Scientist: The target is a bacterial protein containing a DUF4410 domain. Its binding site spans strands, a helical stretch and several loops, and the design is a 65-residue minibinder.

Target sequence: MQHNVKSLIFLIAFGITTTLQAENFTAGGISFEGPNGWQTQKPSSSMRKAQFAVKGKDGKLAEVVFFHFGPGGTGGVTANVKRWLGQFREPAVQLNAQTVIETINGTKVTYVTAVGTFMKGPPFGGNKIPVPNSGLIGAIIEGKQGAVFIKATGPKTIVKNAEKDMKTMVAKALKK

Starting binder: LEKLSFSKDESAEEIKKRLEDWVKKAKSKEISEDDKFKLKEIEAILKYDLKEIKKEVFEYDPKML

Structure prediction before any mutation:
């Protein structure tokens, strides 16, 4: 007494536990692992190679974006730092600005930090809204395939708390 | 090079034309270090379809708060 098929249908339970898994992405030929706790977002423009949200305790968000435009042609580090600091209302001398230059496995990285009133708005003209108590942390990585720009902006406490994770991510990416 | 500022009353075609003219001028001469990043930024915007160019230019709108 045998039925045609004893279908032992193995229900393959996909019990994939994905907690603590880092996001991998590439910009400028450099492979990064996104820090745990940075929420991957769809890049809001074609200029952005990667985009993340960092959530604070009060539910407010900081934004982290990656840019790469290919080899050459994006200006020098000093000009780009000046451009970032110029996005604040206050003159650069009032932003508690710090610039730190590191060389990691032969690659030069410039970090810049600032706090102040960030002028949020469209990239070309239009109305801008002053957002007090804002922070910026930027990294300019002088990679072999052109500079990679990383910019974190948002509430100053969230941005400050993200600084270690950004520096760790960059160091890990460059030591590979 | 002129500073670019757009109004919401400008059509996507007008915005595209002004961006293209800016790029043409930037490539015809030696430009400042400050403008080199802007050139790459505008070239990236010009890769969008006309329907999306206004969104990229006006990604923030005060009325949407």

Colleague: All the structures and binding effects here are computed, and would take experiments to confirm. Each variant is built on the running best, initially the starting binder, and compared with it.

Scientist: Glu41, in the binder's second helix, rests against the target's Met47. What does Glu41→Gln do?

Colleague: It is expected to hurt, and the model cannot place the variant reliably. Glutamine keeps roughly the same shape without the charge, but the contact with methionine doesn't explain why that matters.

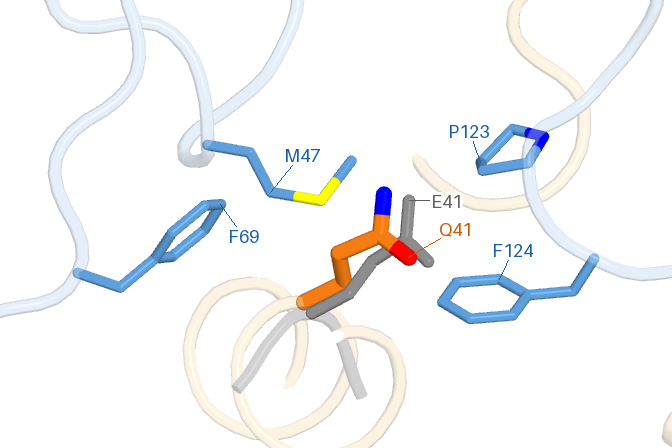
Glu41→Gln is shown with the old side chain in gray, the new one in orange, and target Met47, Phe69, Pro123 and Phe124 in blue. Throughout, dashed lines are the polar contacts of just the one model drawn; the discussion ignores those that don't recur across predictions.

Scientist: How about Lys36→Thr with Glu56→Met? The lysine, in helix 2, touches target Thr74 and Gly75, while the glutamate, in helix 3, meets target Ser45.

Colleague: That variant ranks lower, with no dependable binding geometry. Threonine's shorter reach or the loss of either charge could be responsible, and the two substitutions can't be separated.

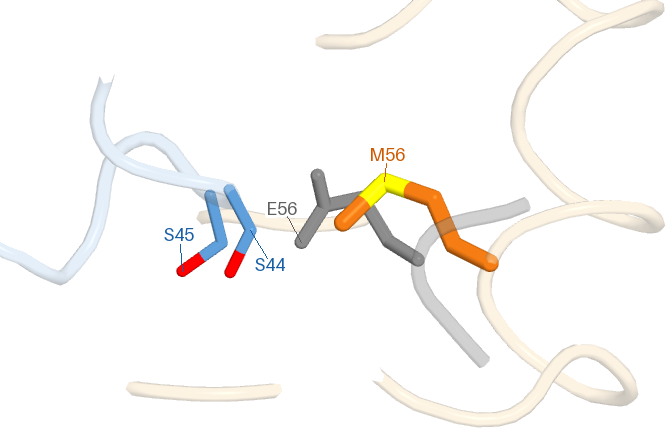
Glu56→Met appears beside target Ser44 and Ser45.

Scientist: Phe37, in helix 2, nestles among the target's Phe69, Thr74, Arg83 and Phe149. What happens with Phe37→Val?

Colleague: The result is expected to be a weaker binder. Its placement is uncertain, but valine is probably too short to fill the space the ring occupies.

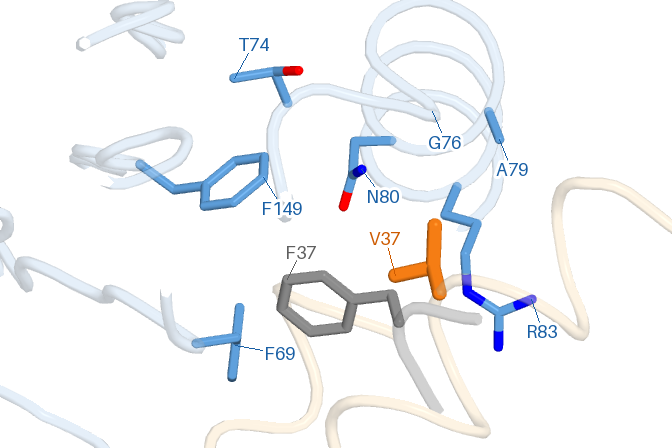
Phe37→Val is drawn among target Phe69, Thr74, Arg83 and Phe149.

Scientist: And Phe37→Tyr, in that same pocket?

Colleague: It also ranks lower, and no clear arrangement emerges. Tyrosine adds only a hydroxyl, so the pocket may lack either room or a hydrogen-bond partner for it.

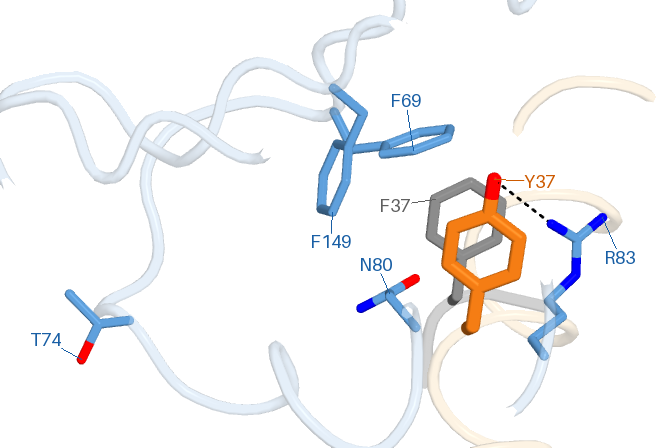
Target Phe69, Thr74, Asn80, Arg83 and Phe149 surround Phe37→Tyr.

Scientist: What about replacing that ring with a long, flexible chain, Phe37→Lys?

Colleague: That is predicted to be damaging, so the start remains the running best. The new contacts are unclear, though a positive charge would plausibly sit badly between the target's phenylalanines and Arg83.

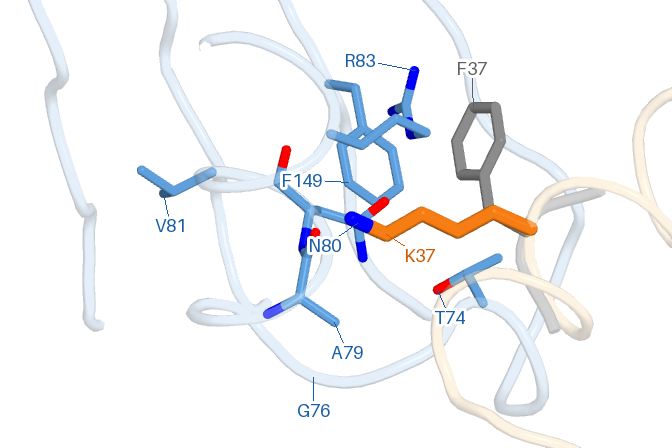
Phe37→Lys is shown with target Thr74, Asn80, Arg83 and Phe149.

Scientist: Consider Phe58→Leu with Met64→Gln. Phe58, in helix 3, only grazes target Pro122, and Met64, in the binder's tail, has no consistent partner.

Colleague: This pair ranks far higher and becomes the running best. Leu58 still just brushes Pro122, while Gln64 lies against target Gln87 and hydrogen-bonds to the backbone of target Met119. Binder Glu56 loses its contact with target Ser45. An amide can bond to exposed backbone in a way methionine cannot, which may contribute, but neither substitution can take the credit alone.

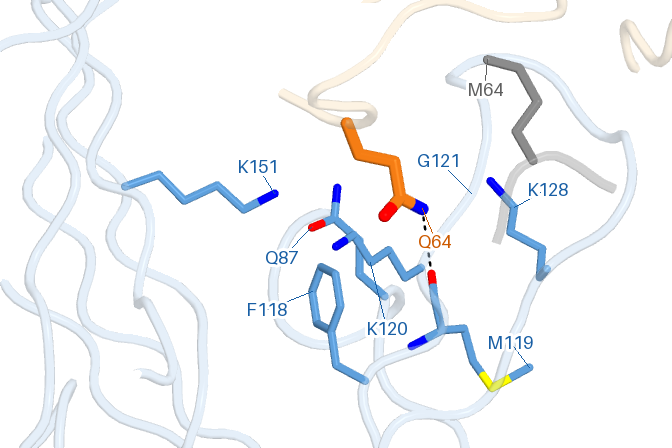
Met64→Gln appears with target Gln87, Phe118, Met119 and Lys151.

Scientist: Phe6, in a loop near the binder's N-terminus, leans on target Phe124. How does Phe6→Ile fare?

Colleague: By the model, it is far less likely to bind. Ile6 makes a backbone-to-backbone hydrogen bond with Phe124, but the packing disappears. The inference is that this bond is a poor exchange for contact between two aromatic rings.

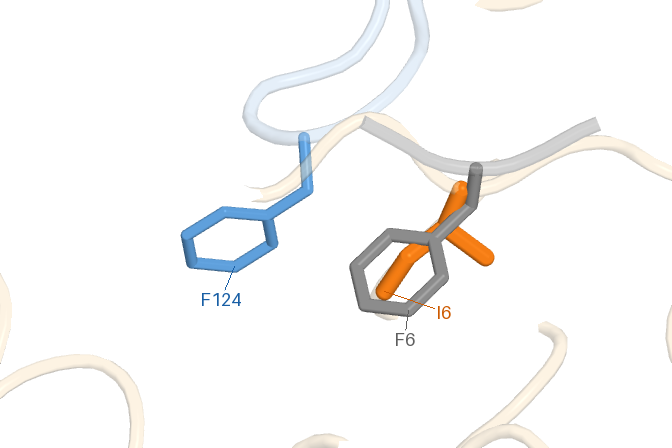
Phe6→Ile is drawn next to target Phe124.

Scientist: What does Gln64→Asp do, given the glutamine's contacts with target Gln87 and Met119?

Colleague: It is expected to hurt badly. Asp64 finds no lasting partner, although binder Phe6 gains a backbone hydrogen bond with target Phe124 and binder Glu56 again meets target Ser45. Aspartate may be actively unwelcome, since its charge is costly to remove from water and pairs poorly with backbone carbonyls.

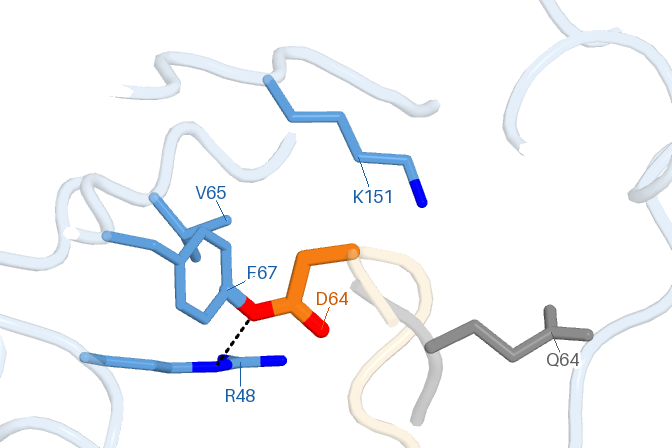
Gln64→Asp is shown with target Arg48, Val65, Phe67 and Lys151.

Scientist: Take Asp34→Glu with Phe37→Leu, both in helix 2. Asp34 skims target Ala79 and Lys82, and the pocket around Phe37 now includes target Phe67.

Colleague: That is expected to be a much weaker binder, and it has no trustworthy fit. Leucine is hydrophobic but lacks the flat ring, a likely cause given the other results at 37. Glu34 could contribute too.

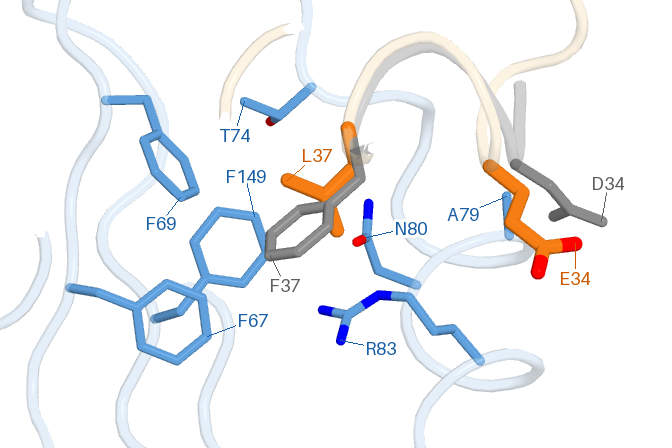
Phe37→Leu and Asp34→Glu appear with target Phe67, Phe69, Ala79, Arg83 and Phe149.

Scientist: Pro62, in the tail, touches target Arg48 and hydrogen-bonds to it through the binder's backbone. What about Pro62→Gly?

Colleague: It is predicted to be advantageous and joins the running best. Gly62 keeps that bond and adds a backbone-to-backbone one with target Gly121. Elsewhere, binder Asp34 forms a salt bridge with target Lys82, and binder Ala44 and Ile45 reach target Phe69 and Met47, respectively. Glycine has the backbone NH that proline lacks, and its flexibility may let the binder settle more closely.

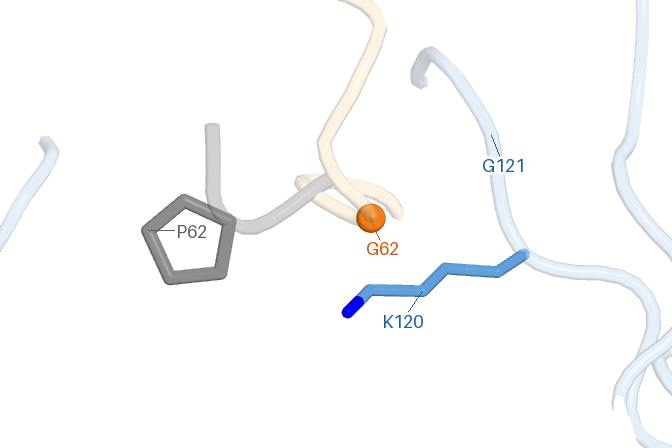
Pro62→Gly is drawn beside target Lys120 and Gly121.

Scientist: Suppose Leu4→Tyr comes with Glu33→Gln. Leu4, in the N-terminal loop, lightly touches target Phe124 and Gly125. Glu33, in helix 2, lies on target Gly75 and hydrogen-bonds to the backbone of Gly76.

Colleague: The variant ranks far lower, and its contacts can't be assigned with confidence. Glutamine may accept that backbone bond less well than a carboxylate, or tyrosine may fit poorly near Phe124.

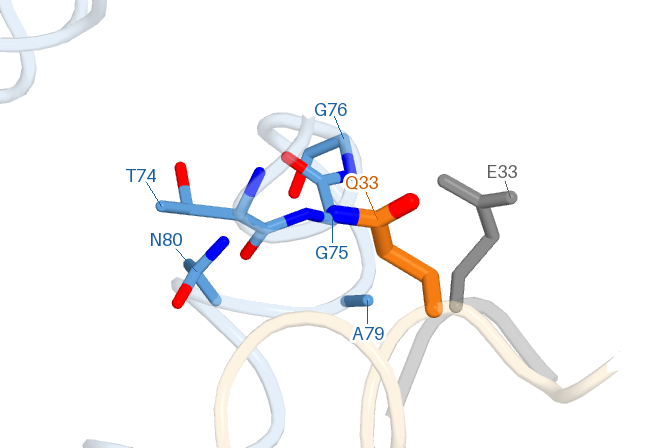
Glu33→Gln is shown near target Thr74, Gly75 and Gly76.

Scientist: Binder Glu41 now touches both Met47 and Phe124 of the target. What comes of Glu41→Tyr?

Colleague: This one is expected to help, and it is carried forward. Tyr41 keeps both partners and adds target Phe69 and Pro123, so its ring probably links hydrophobic patches on separate loops. Binder Tyr48 trades a hydrogen bond to target Ser46 for packing against Ser45 and Met47, and binder Glu56 gains a salt bridge with target Arg48. The recent contacts from binder Asp34 to target Lys82 and binder Ile45 to target Met47 drop away.

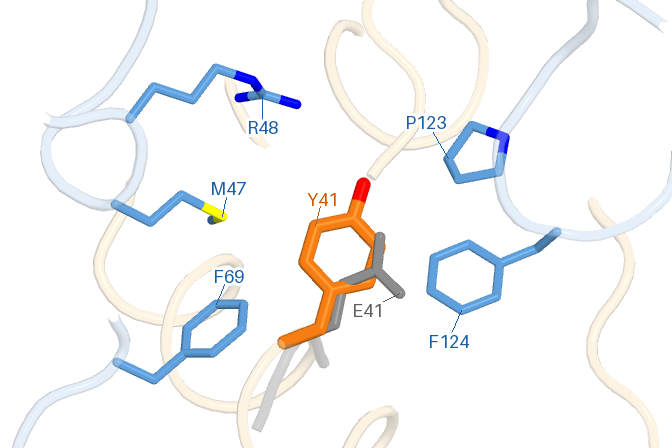
Target Met47, Phe69, Pro123 and Phe124 frame Glu41→Tyr.

Scientist: How about Lys36→Tyr with Tyr60→Leu? Lys36 now only skirts target Gly73 through Gly75, while Tyr60, just after helix 3, rests on target Lys120 and Gly121.

Colleague: Together they are predicted to be severely damaging, leaving no convincing complex. A bulky ring at 36 might crowd the target's glycine-rich loop, or leucine might suit position 60 poorly.

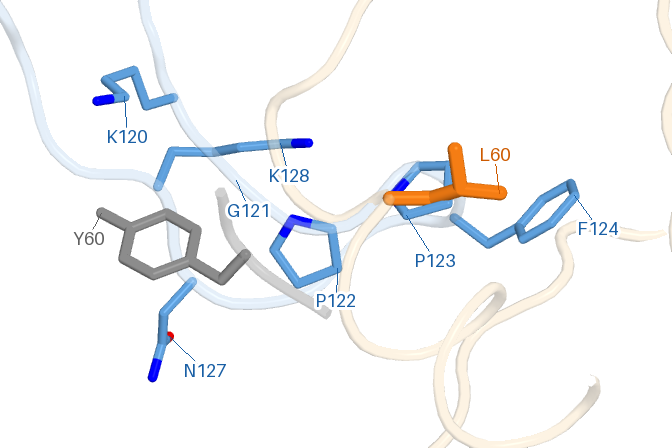
Tyr60→Leu appears along target Lys120 through Phe124.

Scientist: Binder Phe37 still sits among target Phe67, Phe69, Thr74, Arg83 and Phe149. What does Phe37→Lys do in this running best?

Colleague: It makes binding far less likely, by the model, and again the placement is unresolved. The added contacts elsewhere apparently can't compensate for putting a charge in that largely aromatic pocket.

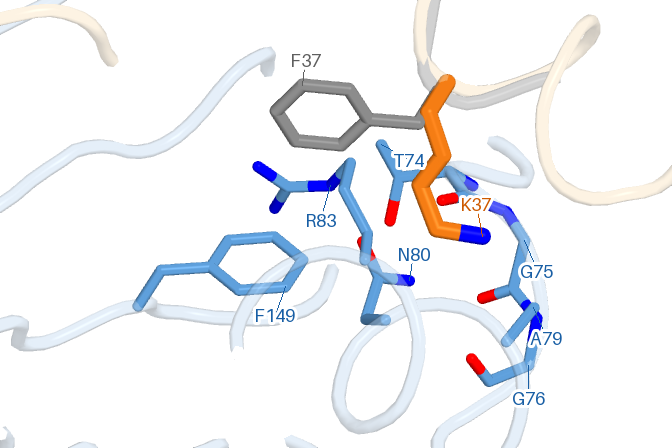
Phe37→Lys is drawn with target Thr74, Ala79, Arg83 and Phe149.

Scientist: And Tyr60→Gly alone, removing the ring that meets target Lys120 and Gly121?

Colleague: That is predicted to be tolerated. It ranks about the same, so the running best keeps Tyr60. The Gly60 backbone hydrogen-bonds to target Arg48, binder Asp61 touches and bonds to target Ser44, and binder Lys63 reaches target Val65, while binder Lys38 leaves target Phe124. A rearranged tail seems to offset the missing ring.

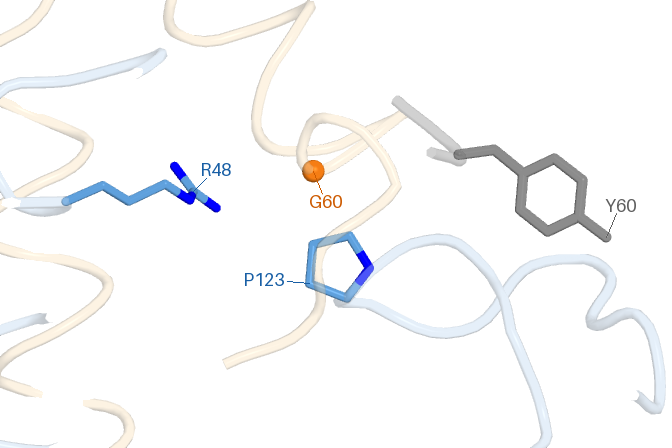
Tyr60→Gly is shown with target Arg48 and Pro123.

Scientist: What of Leu4→Trp with Glu33→Gln? Leu4 now sits against target Phe124, and Glu33 still engages target Gly75 and Gly76.

Colleague: The pair is expected to hurt. Trp4 makes only glancing contact with target Phe124 and Gly125, and Gln33 stays on Gly75 but loses the bond to Gly76. Binder Ser5 and Gln64 pick up target Gly125 and Gln87, respectively. However, the tail loses Tyr60's contact with target Lys120, Lys63's salt bridge with target Glu63, and Gln64's bond to target Gly121. Both variants carrying Gln33 rank lower, which casts suspicion on it, but both also alter Leu4.

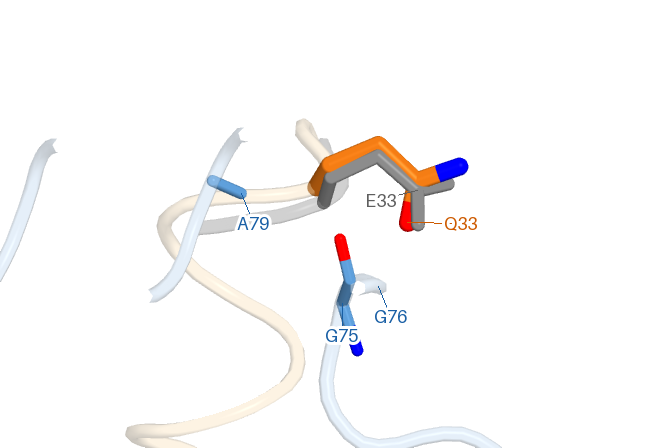
Glu33→Gln appears beside target Gly75, Gly76 and Ala79.

Scientist: Binder Gln64 now touches target Phe118 and Gly121, hydrogen-bonds to the backbone of Met119 and Gly121, and uses its own backbone to bond to target Lys151. What happens with Gln64→Gly?

Colleague: It ranks about level, and the running best keeps Gln64. Gly64 retains the bond to Lys151, and binder Lys63 gains contact with target Val65. The amide therefore looks dispensable in this setting, suggesting that aspartate's earlier penalty involves more than lost glutamine contacts.

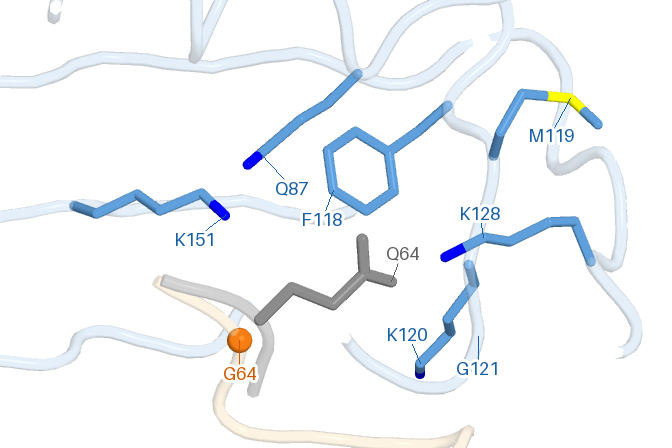
Gln64→Gly is drawn with target Phe118, Met119, Gly121 and Lys151.

Scientist: Which design ranks highest overall?

Colleague: The one carrying Glu41→Tyr, Phe58→Leu, Pro62→Gly and Met64→Gln. It is expected to be a far stronger binder than the start, and its interface is predicted with confidence.

Its sequence is: LEKLSFSKDESAEEIKKRLEDWVKKAKSKEISEDDKFKLKYIEAILKYDLKEIKKEVLEYDGKQL

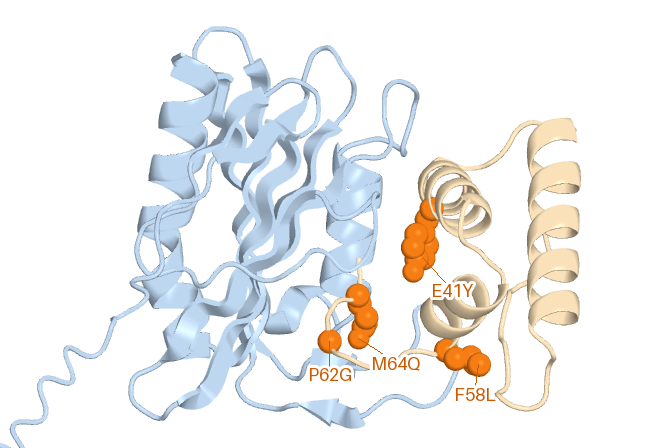
The whole complex shows the target in pale blue and the binder in pale orange, with side chains that differ from the start as orange spheres.

Scientist: So what does this target want from a binder?

Colleague: The predictions favor aromatic side chains at three binder positions. Phe37 fills the pocket formed by target Phe67, Phe69, Thr74, Arg83 and Phe149. Tyr41 spans target Met47, Phe69, Pro123 and Phe124. Phe6 helps enclose that same Phe124, alongside the binder's hydrophobic Leu4, Ile42, Ile45 and Val57.

They also favor a tail that hydrogen-bonds through its backbone, with glycine over proline at 62 and Leu65 bonding to target Arg83 and Trp84. Leu58 and Gln64 are favored as a pair, though glycine is tolerated at either 60 or 64. Glu33 and Lys36 seem worth keeping beside the target's glycine-rich loop, but that evidence comes only from paired substitutions.

The predictions argue against smaller, charged or hydroxyl-bearing replacements at 37, isoleucine at 6, glutamine at 41 and aspartate at 64.